The target was a winged helix-turn-helix DNA-binding domain containing protein.

Target sequence: MVGPGLTPTDTANVLFQAWTRPFAIQSDFARLNAAVIAMAASDGLITTRLAAGLYGRRWLITPTGLRRLYVLWAEHGGQPETIEEPSDAE

Starting antibody Fv, numbered sequentially along each chain: VH: EVQLQQSGTVLARPGASVKMSCEASGYGILFDPLHWLKKRPGQGLEWIGTIIILPSYTSYNQRFKGKAKLTAVTSTSTAYMELSSLTNEDSAVYYCTRNDLWSDYLGALDYWGQGTTLTVSS VL: DIQMTQTTSSLSASLGDRVTISCRASQDIYYELTWYQQKPDGTVKLLIYYTSNLVSGVPSRFSGSGSGTDYSLTISNLEQEDVANYFCQQSDSDPYTFGGGTKLEIK

Structure prediction before any mutation:
Amino acid sequence: MVGPGLTPTDTANVLFQAWTRPFAIQSDFARLNAAVIAMAASDGLITTRLAAGLYGRRWLITPTGLRRLYVLWAEHGGQPETIEEPSDAE
Amino acid sequence: EVQLQQSGTVLARPGASVKMSCEASGYGILFDPLHWLKKRPGQGLEWIGTIIILPSYTSYNQRFKGKAKLTAVTSTSTAYMELSSLTNEDSAVYYCTRNDLWSDYLGALDYWGQGTTLTVSS
Amino acid sequence: DIQMTQTTSSLSASLGDRVTISCRASQDIYYELTWYQQKPDGTVKLLIYYTSNLVSGVPSRFSGSGSGTDYSLTISNLEQEDVANYFCQQSDSDPYTFGGGTKLEIK
């Protein structure tokens, strides 16, 4: 039996989604990724907290979560490739 | 100090394409989301789309898919927006603006360019 | 799309006044409301994020409040530098949408 789906790739995918397209706490994405979300929230990588005593309905990446995402990409790969157009001003 | 310097006024004919620029200074353009907005007279701002250069990511308002194309050149710290198949409806002021996701106000647009005016006339 | 409505398009007030600018969403936006100031020279500043959080460096006479669909920006002790266009933005749902703005002038 394998453990929970808490691979670095799974974690990076959740953090990237929370960064680029924050998702509802009641959503298919959240249900599919429940174990990762529980871990990420407990580690302070994502939050629904908007301010003291104020909570929203979407998982948002925190500054700690964003730093973790870049570490995960550096250690385990999977960072989307940069797309650049050819320079026409040089 | 963060600055976003946009390219100058554009006059164009219907059916043409235009490419406008937004040059960033005072920060690395690679990591912070950069947004493009449209302002027509008498109307509120409309979000066109977002680009993040590293990682490579673009997201568009569905209303602007096929109309707008967002790109960037890392070496000059410059983002670009191309608008195609221009019509009178594209006459507007266009802004670039950024999120600073490394700060306490996650997701807010903290620095804005001065705007680029596009006029489409026959 | 979530429609953001600022029914008052311009306001005129006196120095020292307290003014309130309203912003209404077409559906609940769960406190995901931001206020911006656009000065007459065109520069835009972020004032308040997530309904009520004042950005560092913004004077404390600015405050925000609201919930559900109804949000407001309050400027107490109005000063000449507060002459500007004030507009709201929701970030609860894609696409992000903006209010039409309220121009504040000093009598």

All structures and binding outcomes here were computed, and none was measured in an assay.

## Trial 1

Heavy S103G/light D94G replaced a serine with no steady target contact and an aspartate salt-bridged to target Arg21. The swaps probably made no difference to predicted binding, so the starting design remained the parent sequence. Neither glycine held a contact, the pose shifted, and heavy Thr74 lost its hydrogen bond to target Glu84. Both lost interactions seemed dispensable.

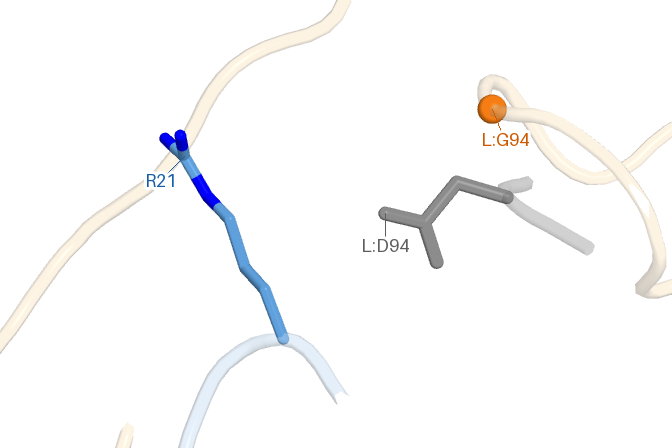
Light D94G beside target Arg21, with the old side chain gray, the new one orange and target residues blue. Throughout, dashed lines are the polar contacts of just the one model drawn; the text follows the consensus of the predictions, so the two can differ.

## Trial 2

Before heavy I52F/light Y31R, heavy Ile52 lay against target Trp19 and light Tyr31 against target Leu54. The variant's predicted affinity roughly matched that of the parent sequence, which was kept. Heavy Phe52 reached target Trp19 and Thr20, and heavy Leu54 packed against target Tyr70. However, light Arg31 found no steady partner, and heavy Ser56 lost its hydrogen bond to target Ile83. Gains and losses may have cancelled.

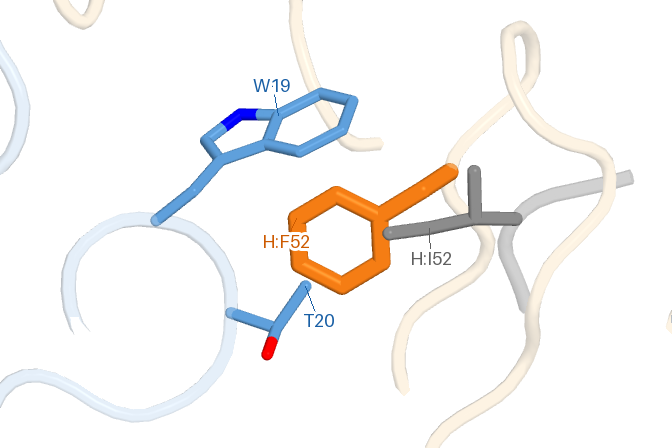
Heavy I52F with target Trp19 and Thr20.

## Trial 3

Heavy P33H/W102F changed a proline that grazed target Trp19 and a tryptophan resting on target Leu66. The complex was predicted to form more readily, and this became the parent sequence. Heavy His33 hydrogen-bonded to the backbone of target Trp19 and packed against Thr20, while heavy Phe102 covered target Thr62, Pro63 and Leu66. Histidine offers a hydrogen bond that proline cannot, and phenylalanine may have fitted better than bulky tryptophan, but neither swap was tried alone.

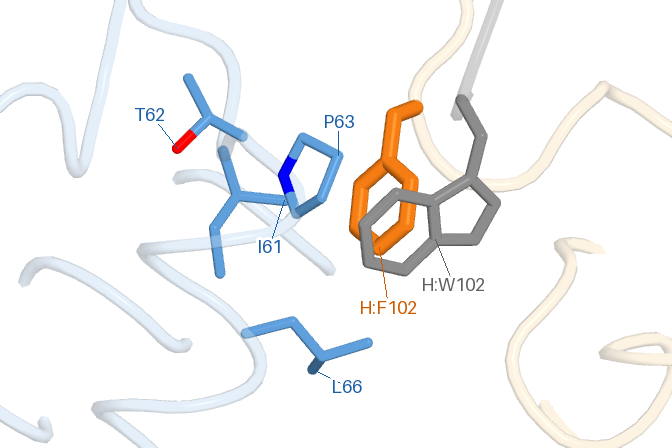
Heavy W102F with target Ile61, Thr62, Pro63 and Leu66, the old binder overlaid on the new pose.

## Trial 4

Light Y30K/Y96E replaced two tyrosines, the first lying against target Arg57 and the second without a steady contact. The modelled interface was likely as good as that of the parent sequence, which stayed. Light Lys30 still met target Arg57, light Glu96 engaged nothing consistently, and heavy Thr71 lost its hydrogen bond to target Glu85. Neither ring appeared essential.

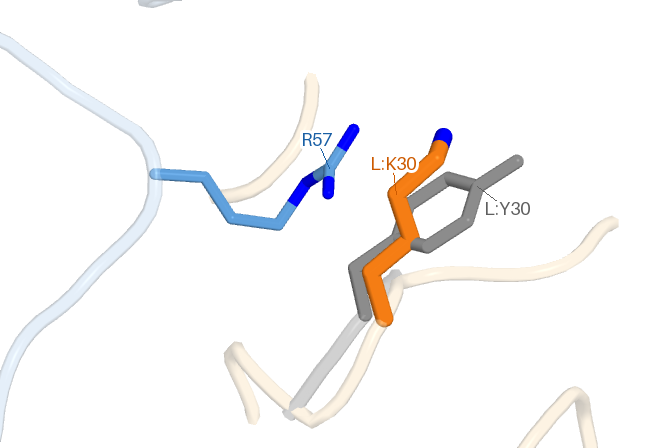
Light Y30K with target Arg57.

## Trial 5

Heavy F102L/light N53M altered the phenylalanine covering target Thr62, Pro63 and Leu66, and an asparagine that brushed target Leu54. The pair probably left predicted binding unchanged and was dropped. Heavy Leu102 kept only target Pro63, while light Met53 settled against target Leu54. The new nonpolar contact may have offset the loss, or both may have mattered little.

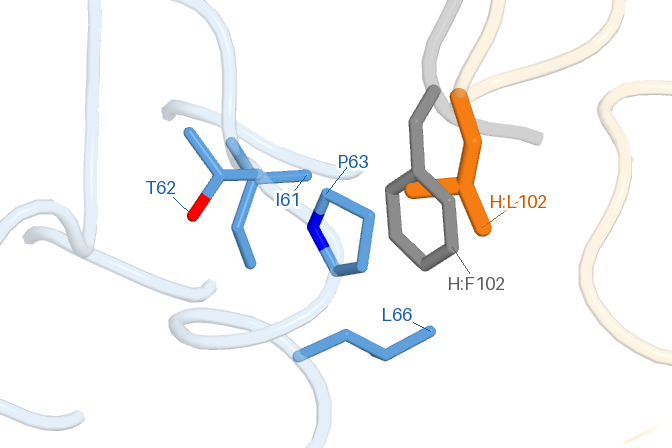
Heavy F102L with target Ile61, Thr62, Pro63 and Leu66.

## Trial 6

Heavy P55Y/light S91F enlarged a proline resting on target Trp19 and a serine whose backbone hydrogen-bonded to target Arg58. Predicted affinity decreased relative to the parent sequence, which was retained. Heavy Tyr55 contacted target Trp19 and Pro80, and light Phe91 kept the backbone bond. The pose shifted, however, breaking the heavy Lys19 salt bridge to target Glu85, the heavy Ser56 bond to target Ile83, and heavy Tyr57's packing against target Phe16. Either new ring may have been too bulky.

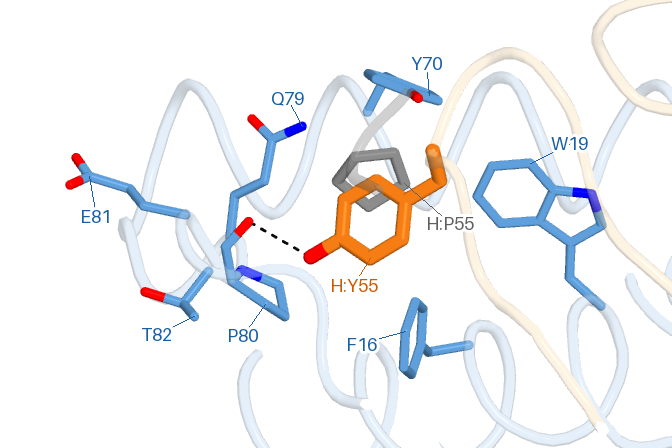
Heavy P55Y among target residues including Phe16, Trp19, Tyr70 and Pro80.

## Trial 7

Heavy L101M replaced a leucine packed against target Trp19. The complex was expected to form about as readily, so leucine stayed. Heavy Met101 only skimmed target Ala18, Trp19, Pro22, Leu60 and Ile61. Several faint contacts from a flexible chain may have substituted for a firmer one.

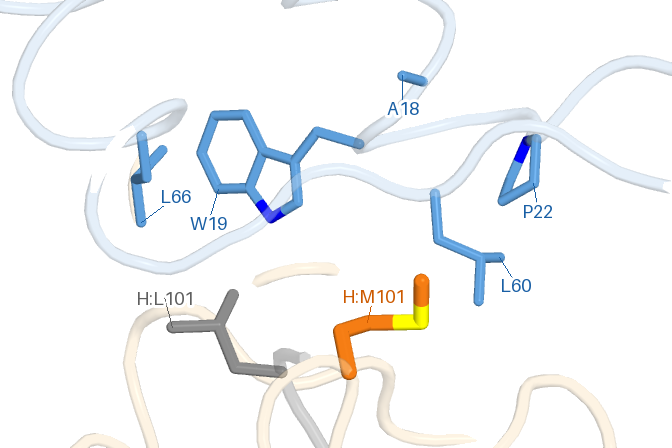
Heavy L101M with target Ala18, Trp19, Pro22, Leu60 and Leu66.

## Trial 8

Before heavy Y57W/F102L, the tyrosine lay on target Phe16 and Thr20, and the phenylalanine on target Thr62, Pro63 and Leu66. The computed interface was likely on a par with that of the parent sequence, and neither swap was kept. Heavy Trp57 added target Arg21, while heavy Leu102 held only target Pro63. Heavy Ala72 gained a backbone hydrogen bond with target Glu85, and light Asp92 a salt bridge with target Arg58, but heavy Ile52 left target Thr20. Contacts seemed merely redistributed.

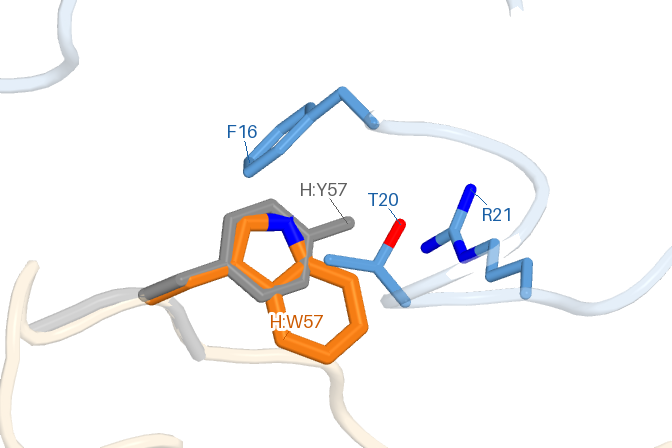
Heavy Y57W with target Phe16, Thr20 and Arg21.

## Trial 9

Heavy F102L alone removed the ring lying across target Thr62, Pro63 and Leu66. It probably had no effect on predicted binding, and phenylalanine stayed. Heavy Leu102 packed against target Ile61 and Pro63, suggesting that this patch accepted a nonpolar side chain with or without a ring.

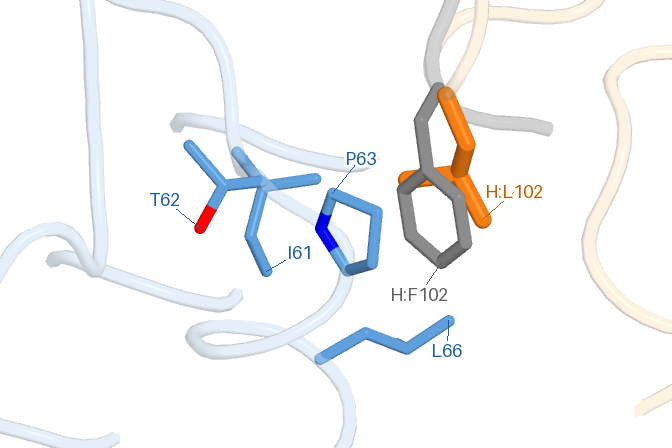
Heavy F102L beside target Ile61, Thr62, Pro63 and Leu66.

## Trial 10

Heavy P55V/F102L changed the proline on target Trp19 and the phenylalanine on target Thr62, Pro63 and Leu66. Modelled affinity was about level with the parent sequence, which stood. Heavy Val55 kept target Trp19, and heavy Leu102 kept target Pro63. Heavy Ser56 and Thr71 lost their hydrogen bonds to target Ile83 and Glu85, and heavy Val73 came off that glutamate. These contacts with the target's tail apparently counted for little.

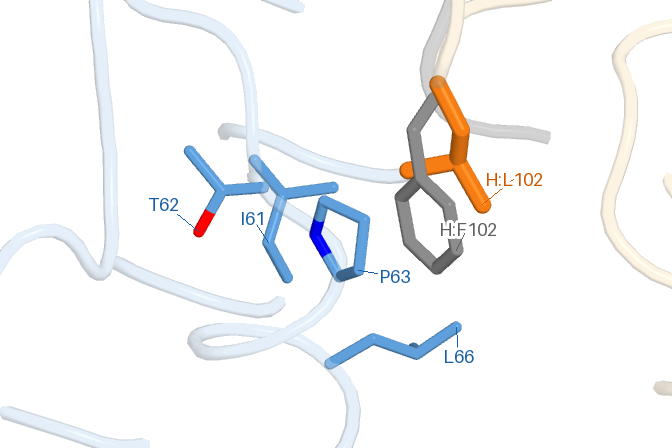
Heavy F102L near target Ile61, Thr62, Pro63 and Leu66.

## Trial 11

Heavy S56G removed a hydroxyl hydrogen-bonded to the backbone of target Ile83. The complex was predicted to form about as readily, and serine was retained. Heavy Gly56 only grazed target Ile83, and heavy Lys19 and Thr71 lost their hold on target Glu85. This again suggested that the tail contributed little.

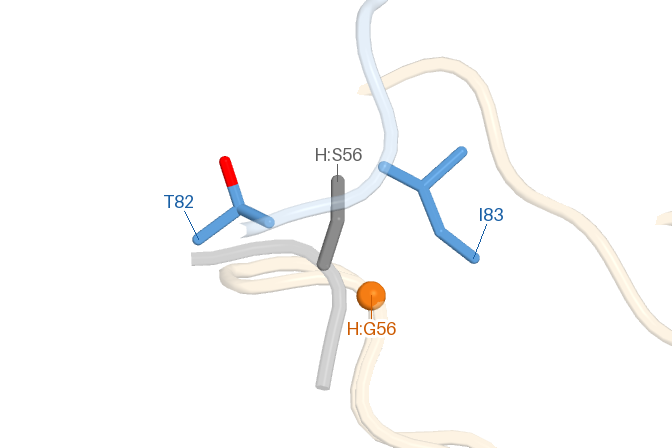
Heavy S56G with target Thr82 and Ile83.

## Trial 12

Light Y30E put an acid in place of the tyrosine against target Arg57. The modelled interface was likely equal to that of the parent sequence, so tyrosine stayed. Light Glu30 kept the packing and added a salt bridge to target Arg57. Light Glu32 gained packing against target Arg58, while heavy Val73 left target Glu85. The new bridge may only have repaid the cost of stripping water from its charges.

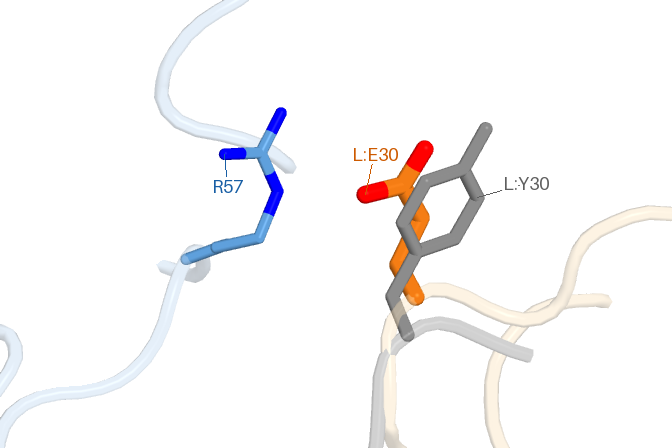
Light Y30E with target Arg57.

## Trial 13

In heavy F31I/D104P, the outgoing phenylalanine packed against target Trp19, Leu66 and Tyr70, with its backbone hydrogen-bonded to Trp19. The outgoing aspartate formed a salt bridge with target Arg49. The swaps probably improved predicted binding and entered the parent sequence.

Heavy Ile31 kept all of phenylalanine's contacts except target Tyr70. Heavy Pro104 gave up the bridge and only brushed target Leu50 and Ala51, and heavy Thr71 stopped packing against target Glu85. These contacts did not explain the gain. Proline may have stiffened CDR-H3, or isoleucine may have fitted more easily.

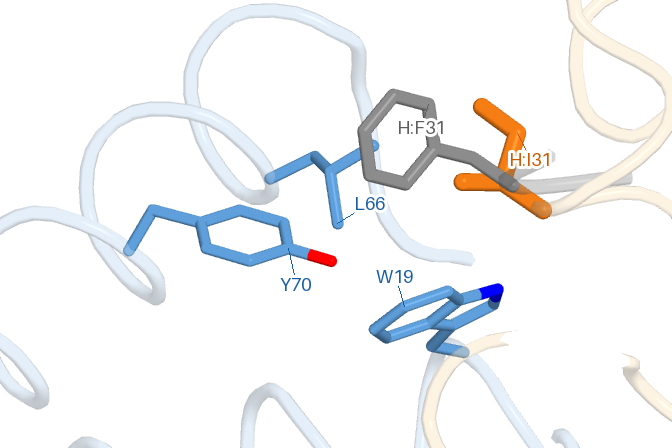
Heavy F31I with target Trp19, Leu66 and Tyr70.

## Trial 14

Heavy I31L/S56E replaced the isoleucine on target Trp19 and Leu66, and a serine that now lay against target Thr82 and Ile83. Predicted affinity fell below that of the parent sequence, and both swaps were dropped. The new residues kept the old contacts, including the backbone bond to target Trp19, and heavy Leu106 gained target Arg58. Heavy Glu56 may have been repelled by the glutamate-rich target tail, a problem glycine would not have faced, though leucine's different branching could also have been responsible.

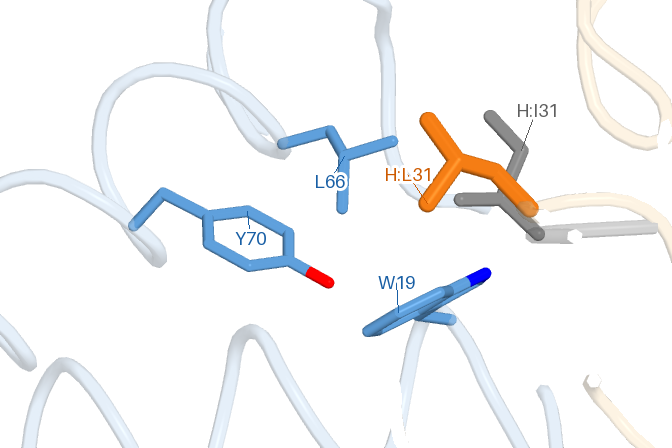
Heavy I31L with target Trp19, Leu66 and Tyr70.

## Trial 15

Heavy S59T added a methyl group to a CDR-H2 serine in faint contact with target Arg21. The complex was expected to form about as readily, and the parent sequence stood. Heavy Thr59 made the same marginal contact, so the methyl presumably found nothing useful to pack against.

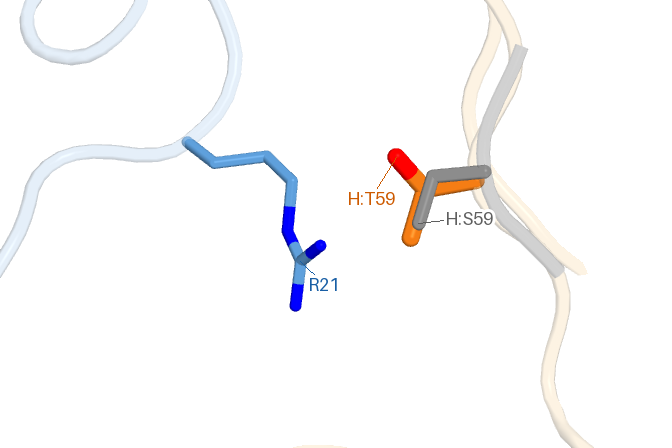
Heavy S59T with target Arg21.

## Trial 16

Heavy P55V replaced the CDR-H2 proline, which now rested on target Trp19 and Pro80. The computed interface was likely better than that of the parent sequence, and the swap was carried forward. Heavy Val55 packed only against target Trp19, so added contacts were not the explanation. Valine may have relaxed the loop without tyrosine's bulk. Its neutral showing in trial 10 could have reflected the accompanying heavy F102L or the earlier parent sequence.

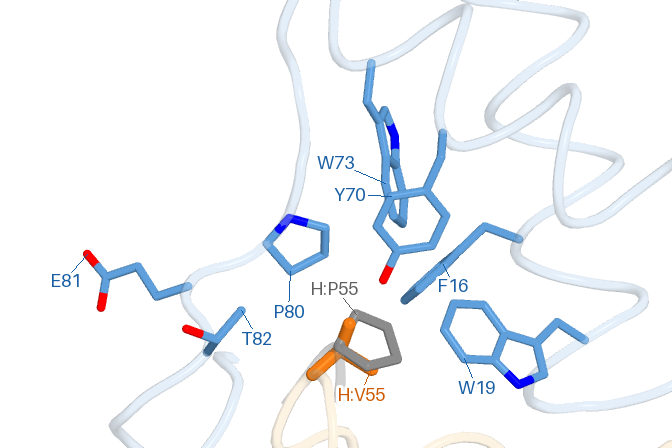
Heavy P55V among target residues including Phe16, Trp19, Trp73 and Pro80.

## Trial 17

Heavy I52L/P104Y changed an isoleucine on target Trp19 and Thr20, and a proline that skimmed target Leu50. Predicted affinity decreased relative to the parent sequence, which was kept. Heavy Leu52 retained both partners, heavy Tyr104 had no steady contact, and heavy Lys19 gained a salt bridge with target Glu85. The contacts left the decline unexplained, but losing proline's rigidity or isoleucine's shape could have caused it.

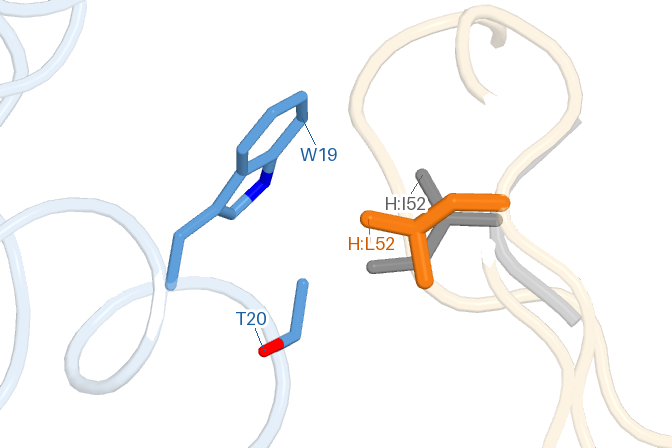
Heavy I52L with target Trp19 and Thr20.

## What the predictions favored

The best design carried heavy F31I/P33H/P55V/W102F/D104P and an unchanged light chain. It was predicted to bind far better than the start, with a confidently modelled interface.

Final sequence: VH: EVQLQQSGTVLARPGASVKMSCEASGYGILIDHLHWLKKRPGQGLEWIGTIIILVSYTSYNQRFKGKAKLTAVTSTSTAYMELSSLTNEDSAVYYCTRNDLFSPYLGALDYWGQGTTLTVSS VL: DIQMTQTTSSLSASLGDRVTISCRASQDIYYELTWYQQKPDGTVKLLIYYTSNLVSGVPSRFSGSGSGTDYSLTISNLEQEDVANYFCQQSDSDPYTFGGGTKLEIK

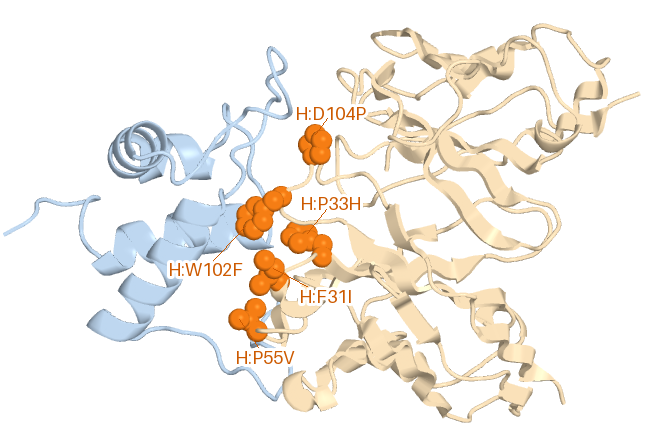
The final complex, with the target pale blue, the binder pale orange and side chains differing from the start as orange spheres.

The predictions favored aliphatic side chains around target Trp19, supplied by heavy Ile31, Ile52, Val55 and Leu101, with hydrogen bonds from heavy His33 and the Ile31 backbone. Aromatic heavy Tyr57 covered target Phe16, Thr20 and Arg21, and joined heavy Ser59 in hydrogen-bonding to that arginine. Target Ile61, Thr62, Pro63 and Leu66 suited a midsized hydrophobic residue at heavy 102, while heavy Leu106 covered target Pro22 and Leu60.

Acidic light Glu32 and Asp92 paired with target Arg58 and Arg57, and light Tyr50 lay on target Leu50 and Leu54. Light position 30 tolerated tyrosine or either charge.

Extra salt bridges and bonds to the target's tail brought little predicted benefit. The changes to avoid, each seen only in a pair, were large rings at heavy 55 and light 91, leucine at heavy 31 with an acid at heavy 56, and leucine at heavy 52 with tyrosine replacing heavy Pro104.